Mutating a nanobody against a FeoA-like domain

The surface this nanobody covers is built around a pair of strands, with loops and parts of helices at its edges, and it mixes exposed hydrophobic side chains with basic ones. It belongs to a ferrous iron transporter FeoA-like domain-containing protein from Eubacteriales. All structures and outcomes here are computed by a structure prediction model, and real binding may differ.

Target: MNRPLSSIKKGSVVYIQNIESCSQCKHHLEEMGFIPGTPVEVCRCCNKGPLVVAIRGGKIMLGQEMARHIMVK

Starting nanobody: EVQLVESGGGLVQAGGSLRLSCAASGFTVSDADITWYRQAPGKEREWVAAILPTDGEFYADSVKGRFTISRDNSKNTVYLQMNSLKPEDTAVYYCNVFVYTRSGVGNEYWGQGTQVTVSS

Predicted structure:
Amino acid sequence: MNRPLSSIKKGSVVYIQNIESCSQCKHHLEEMGFIPGTPVEVCRCCNKGPLVVAIRGGKIMLGQEMARHIMVK
Amino acid sequence: EVQLVESGGGLVQAGGSLRLSCAASGFTVSDADITWYRQAPGKEREWVAAILPTDGEFYADSVKGRFTISRDNSKNTVYLQMNSLKPEDTAVYYCNVFVYTRSGVGNEYWGQGTQVTVSS
């Protein structure tokens, strides 16, 4: 079941499926490594606050706006 | 070398104001994801405010309407304006920054923190 990355709890590892409803931000997110099949660990999250995720051996901070477009399983 | 130096903390009476500064070197603040966190004694560190290029400014519910995050690119400095301070705002305030490599992978940096104490 695909869920938005913004809904994933701290400590979970999920896999990128696609980027929805943001054609212009899709390119930006893919350059950052959010491409299908890539594992992502949610390192920090909080209600309405930014997420910190581990991807490609590094960490990225994402706002809720960007994270809600990234679908994972 | 990336460095973050917080300043502007101190003792203030309830209802007062303080402006915290986070002076950055080794990167340009306009390109970075910047967050203020705070930690009260015996509690977990919590986010307070963020300014991200992708999402703009946003705030924790407990400070919305009272705190304002901003940056001054000419001084390479981020600010947290804190108005209508309450005793529950007492904490060490930390500046947090992600600086991204050309490949898009971020390195996280923390300042040493600045103490804010709000007395009744």

Residues are numbered sequentially along each chain, without an antibody numbering scheme. At the start, the binder's D33, T35, L52 and F98 gather around target M61, its framework W47 lies on the loop from target C46 to P50, and its CDR3 runs along target G58 to M61. Each step mutates the template, meaning the best binder so far, and is compared with it.

Step 1. F58S removes a CDR2 ring that rests on target G49 and P50. The change is predicted to be advantageous and becomes the template. The serine makes no lasting contact, so the gain may come from relieving a ring that fits awkwardly among its present neighbours.

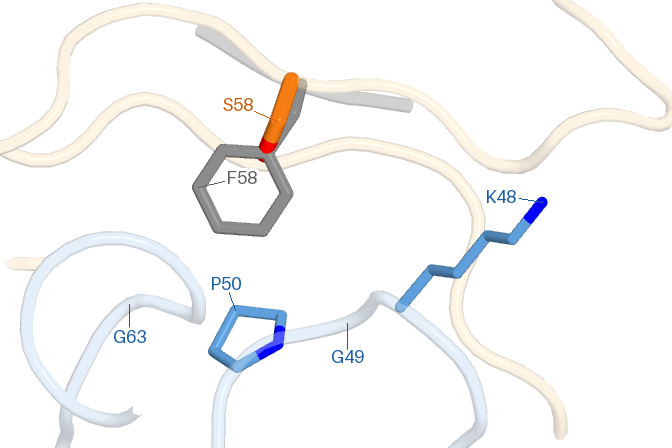
F58S beside target G49 and P50, with the old side chain gray, the new one orange and target residues blue. Each close-up shows one of several predicted models, with close polar atoms joined by dashes; only those that persist from model to model count as bonds in the text.

Step 2. T54F enlarges a CDR2 residue that touches target M66. It comes out ahead in the prediction and is kept. The phenylalanine reaches target H28 as well as M66, and binder D55 now also meets M66. A larger nonpolar side chain probably covers this helical edge more fully.

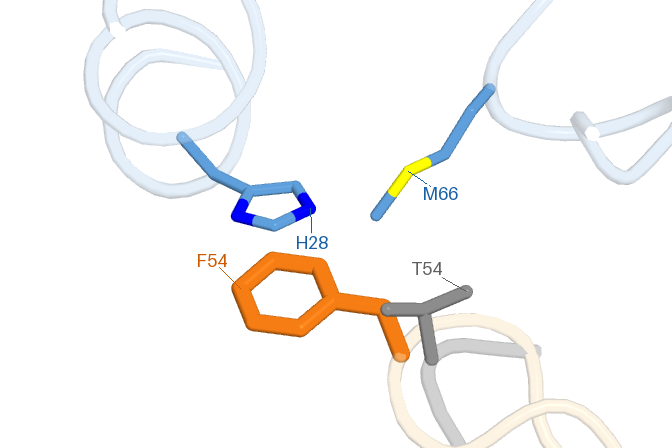
T54F with target H28 and M66.

Step 3. D33Q, L52W, D55E and F98E come together. Binder D33, L52 and F98 all touch target M61, with L52 also on P50 and F98 on V52 and K59, while binder D55 meets target G63 and M66. The set is predicted to be severely damaging and is dropped. No reliable pose emerges. Crowding by tryptophan or a charge beside the methionine could be responsible, but the mutations cannot be separated.

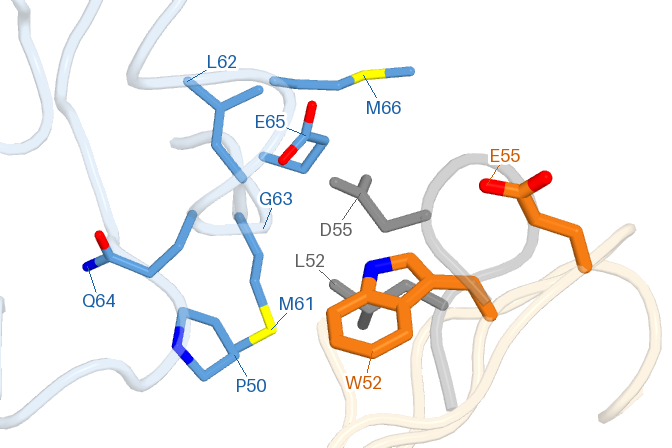
L52W and D55E overlaid on the template's pose, near target P50, M61, G63 and M66.

Step 4. D55E alone lengthens the CDR2 acid lying against target G63 and M66. It is predicted to be tolerated, with no real gain, so the template stands. The glutamate hydrogen-bonds to the backbone of both residues, while binder L52 loses target P50, and these effects may cancel.

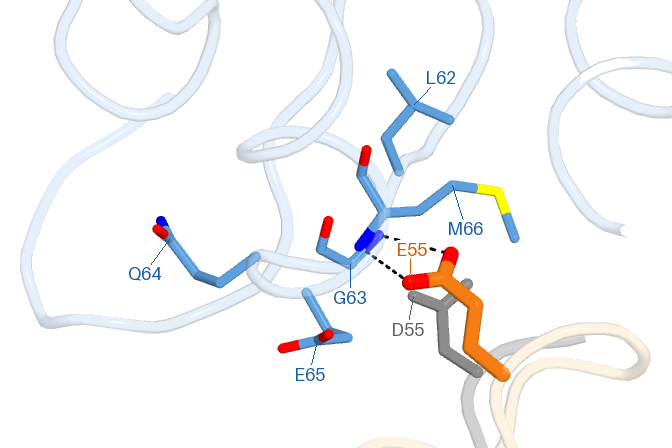
D55E with the target segment from L62 to M66.

Step 5. T35W puts the largest side chain where a CDR1 threonine touches target M61. The variant falls far behind in the prediction and is discarded. The model cannot place it with confidence, most likely because an indole has too little room at the centre of the interface.

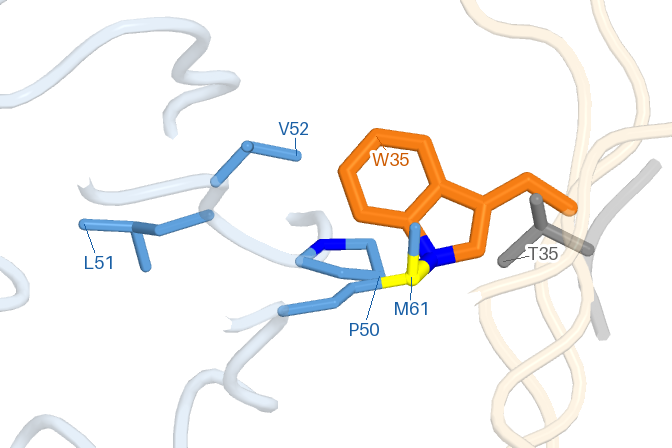
T35W with target P50, V52 and M61.

Step 6. D31S, D55E, F98I and V105T span all three CDRs. Binder D31 has no regular partner, D55 lies on target G63 and M66, F98 covers target V52, K59 and M61, and V105 grazes target G58 and K59. This combination comes out ahead in the prediction and is carried forward.  Binder E55 bonds to the target G63 backbone, I98 keeps target K59 and M61, and T105 settles against target I55, R56, G58 and I60. Binder Y37 and N96 also engage target R44, and E108 gains a salt bridge to target K59. Since D55E alone changed little, a better seated CDR3 is a plausible explanation.

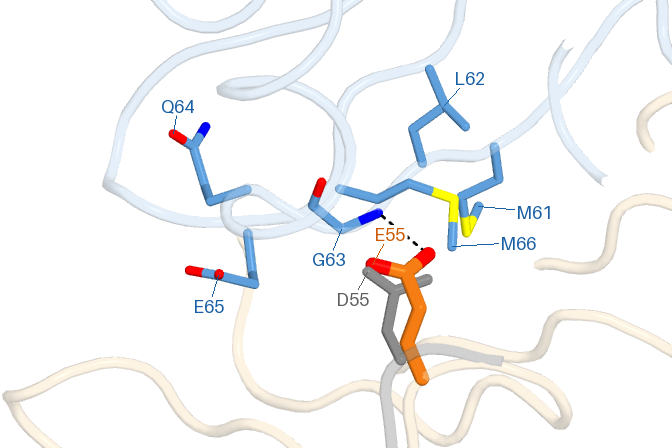
D55E with the target segment from M61 to M66.

Step 7. S58Y places a ring where the CDR2 serine has no steady partner. It is predicted to be damaging and is not kept. The tyrosine only brushes target G63, while binder T35 loses target M61 and binder A50 loses target P50. As in step 1, a ring seems to fit poorly in these surroundings.

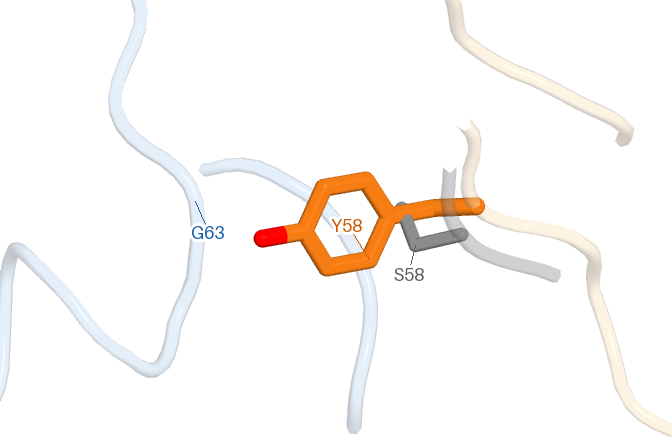
S58Y with target G63.

Step 8. S58Y returns with I34T, L52A and P53I. Of the old residues, only binder L52 has a steady contact, with target M61. The prediction puts this variant ahead, and it becomes the template. Binder Y58 now lies on target P50 and G63, A52 hardly reaches target M61, and W47 bonds to the target N47 backbone, although a few other contacts lapse. Shrinking residue 52 may make room for the tyrosine, but T34 and I53 could also reshape the loops without touching the target.

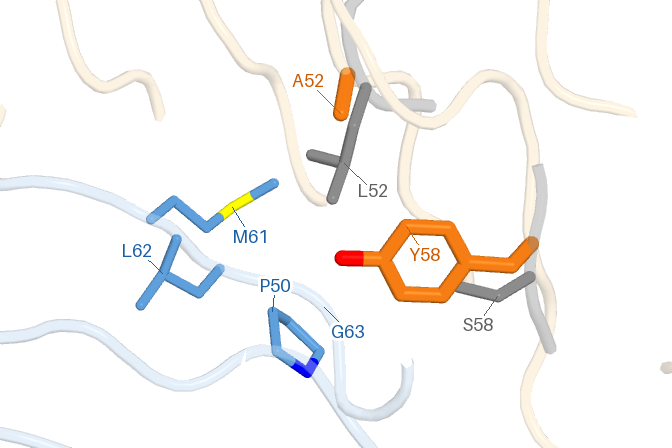
S58Y and L52A with target P50, M61 and G63.

Step 9. A52G, F54L, Y58R and G106R alter CDR2 and CDR3. Binder A52 grazes target M61, F54 rests on target H28, Y58 covers target P50 and G63, and G106 pairs backbone to backbone with target K59. The variant lands far behind in the prediction and is dropped. It has no dependable pose. Added arginines may suit this basic surface poorly, and replacing G106 may disturb the backbone pairing.

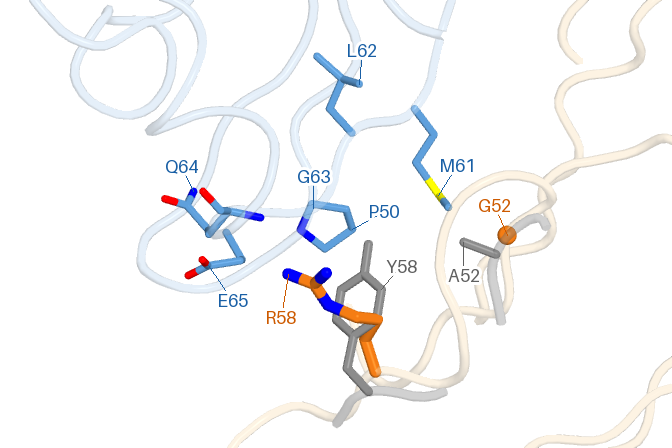
Y58R and A52G with target P50 and M61 to E65.

Step 10. N96L, Y100M, G104S and E108D all lie in CDR3. Binder N96 skims target R44, and G104 skims target M32, R56 and I60. Binder Y100 lies on target I60 and bonds to the M61 backbone, while E108 forms salt bridges with target R44 and K59. The set is predicted to be strongly damaging, and the template stays. Binder D108 keeps the salt bridges and S104 bonds to target K59, but the pose shifts and the hydrogen bonds from binder 100, Y37 and W47 disappear. New contacts elsewhere apparently do not compensate.

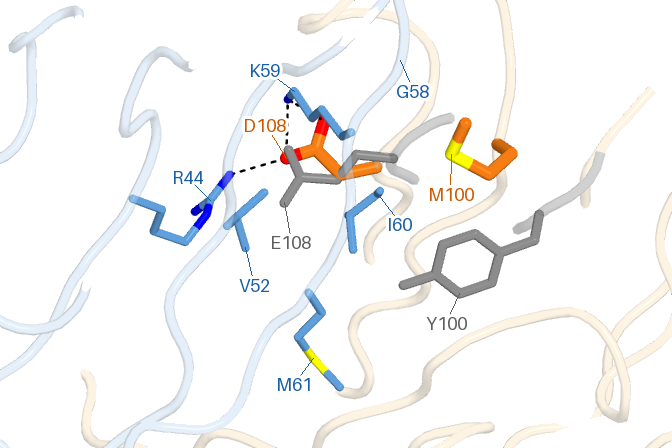
E108D and Y100M with target R44, K59, I60 and M61.

Step 11. D33I, T35S, F54I and Y100N are made together. Binder D33 touches target M61, T35 lightly meets target P50 and M61, F54 sits on target H28, and Y100 holds target I60 and the M61 backbone. They come out far behind in the prediction and are discarded. With no trustworthy pose, the loss of both aromatic rings is only a suspected cause.

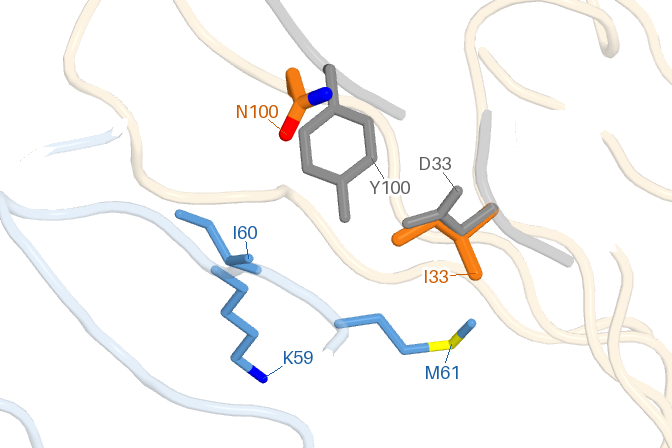
Y100N and D33I overlaid on the template's pose, near target K59, I60 and M61.

Step 12. E55Y replaces the glutamate that bonds to the target G63 backbone and touches M66. A large setback is predicted, so the glutamate stays. The tyrosine still meets M66 but loses the hydrogen bond. With aspartate and glutamate about equal earlier, this site appears to prefer an acid to a bulky ring.

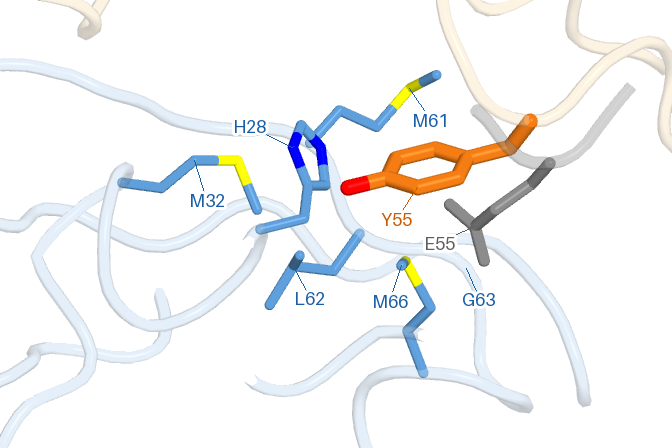
E55Y with target H28, M32, G63 and M66.

Step 13. S31D, T34M and E57P change residues without steady target contacts, and Y58F removes the hydroxyl from the ring on target P50 and G63. The group is predicted to be heavily damaging and is set aside. Binder F58 keeps only G63, and W47 loses its bond to target N47. These modest changes hardly explain so large a drop, though proline might distort CDR2.

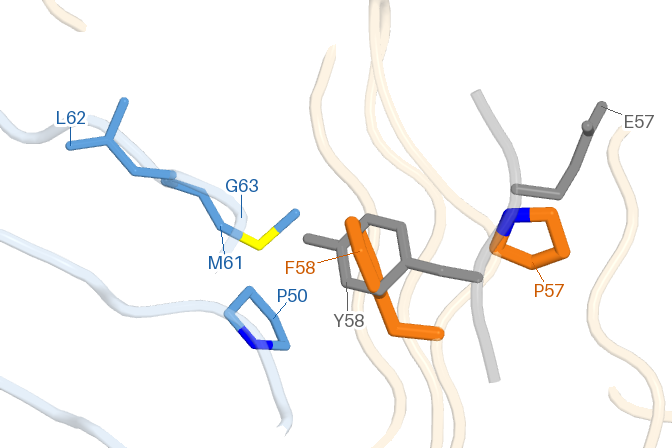
Y58F and E57P with target P50, M61 and G63.

Step 14. F54I, Y58F, I98L and S103G affect the binder's contacts with target H28, with P50 and G63, with K59, and with R56, respectively. The variant comes out behind in the prediction and is not kept. Those contacts all survive, and binder L98 adds target I60 and M61. However, binder W47 loses target N47 and K48, and W110 leaves target R44, so the cost may lie in looser framework packing.

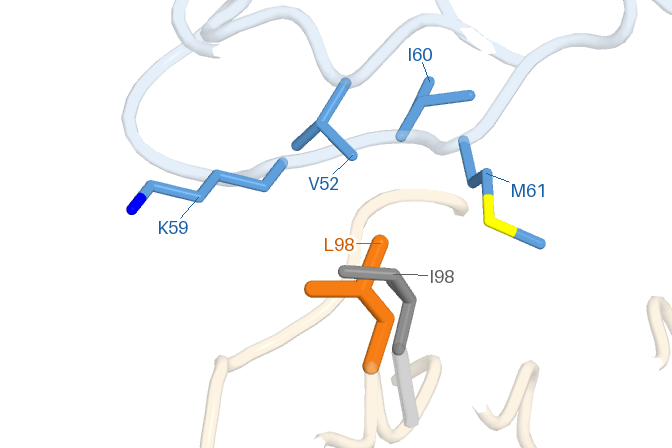
I98L with target V52, K59, I60 and M61.

Step 15. T35L enlarges the threonine that just reaches target P50 and M61. The prediction places it behind the template, which is retained. The leucine packs against M61, but binder W47 loses target N47 and K48, and F54 leaves target H28. Taken with T35W, this suggests that central bulk disturbs the edges of the interface.

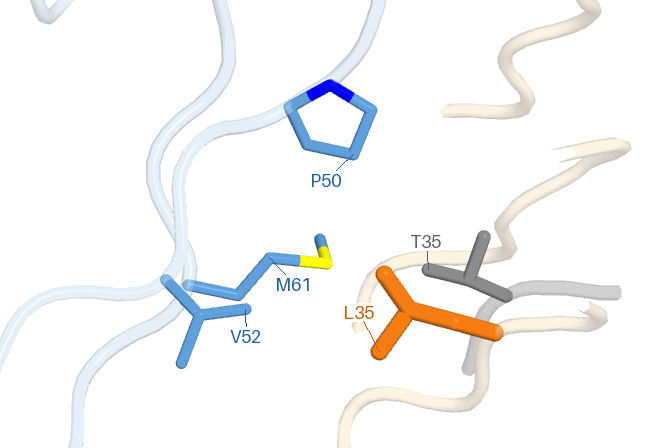
T35L with target P50, V52 and M61.

Step 16. E108Q neutralizes the CDR3 glutamate paired with target R44 and K59. It is predicted to be severely damaging and is dropped. No convincing pose remains. Because glutamine is nearly the same shape, the missing negative charge is the likely cause.

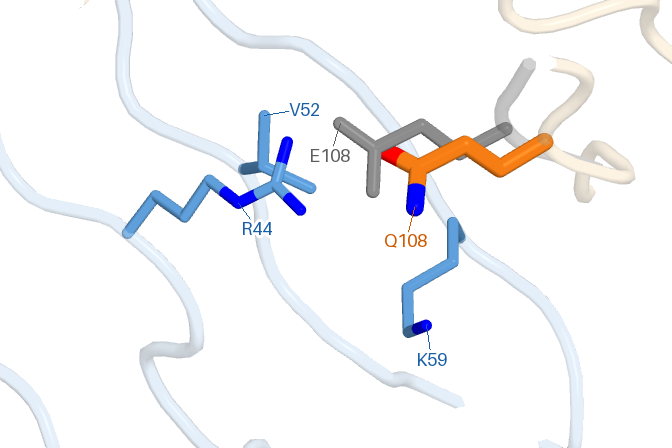
E108Q with target R44, V52 and K59.

Step 17. F54P, Y58G, S103L and E108I replace the rings on target H28 and P50, the serine whose backbone bonds to target R56, and the acid between target R44 and K59. The variant trails far behind in the prediction and is discarded. Its pose is unresolved. Step 16 suggests that losing the acid could be enough, although the others may contribute.

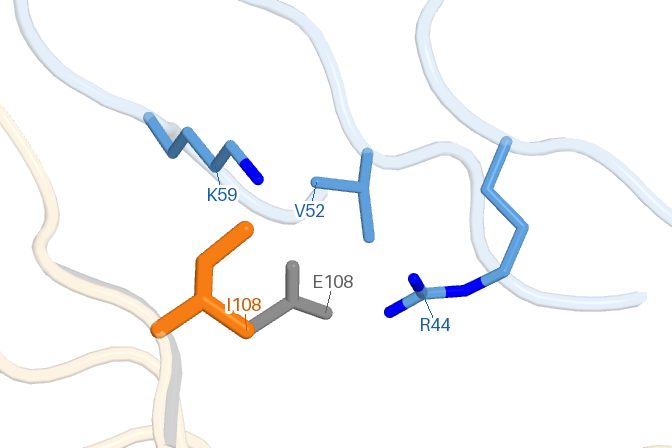
E108I overlaid on the template's pose, near target R44, V52 and K59.

Step 18. F54D, Y58M, Y100I and G106V change the rings on target H28, P50 and I60, along with the glycine paired to target K59. The set is predicted to be strongly damaging, leaving the template unchanged. The model finds no secure placement, perhaps because aromatic packing and backbone pairing are disturbed at once.

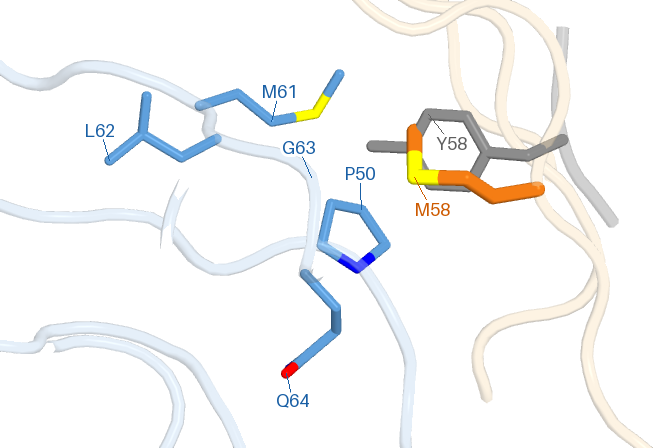
Y58M with target P50 and M61 to Q64.

The best design is the template from step 8, which carries D31S, I34T, L52A, P53I, T54F, D55E, F58Y, F98I and V105T. It comes out far ahead of the start in the prediction, with a confidently modelled interface.

Final nanobody: EVQLVESGGGLVQAGGSLRLSCAASGFTVSSADTTWYRQAPGKEREWVAAIAIFEGEYYADSVKGRFTISRDNSKNTVYLQMNSLKPEDTAVYYCNVIVYTRSGTGNEYWGQGTQVTVSS

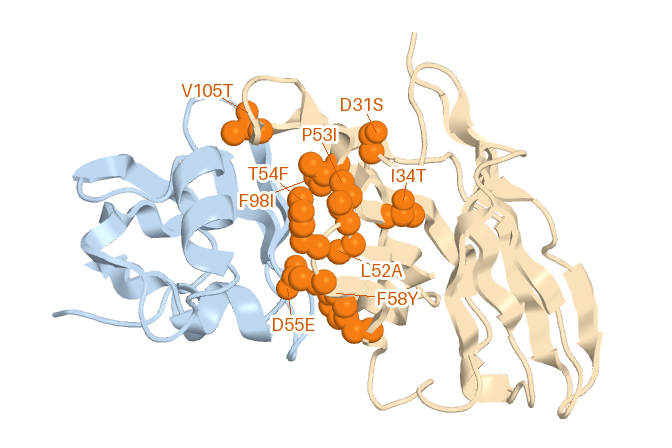
The final complex, with the target pale blue, the binder pale orange and side chains that differ from the start as orange spheres.

Against this target, the predictions favor an acid at binder 108 facing target R44 and K59, with binder Y37 and W110 also on R44. They favor a CDR3 that follows the target strand, pairing G106 with target K59 and setting I98, Y100 and T105 along target G58 to M61, although those positions were changed only in groups or not at all. At the edges, the preferred design has binder W47 on the target's C46 to P50 loop, phenylalanine at 54 against target H28, and an acid at 55 near target G63 and M66. Tyrosine at binder 58 is favored only alongside the other step 8 mutations, which include a small residue at 52. The clearest things to avoid, on these predictions, are a larger side chain at binder 35, a bulky ring at 55 and loss of the charge at 108.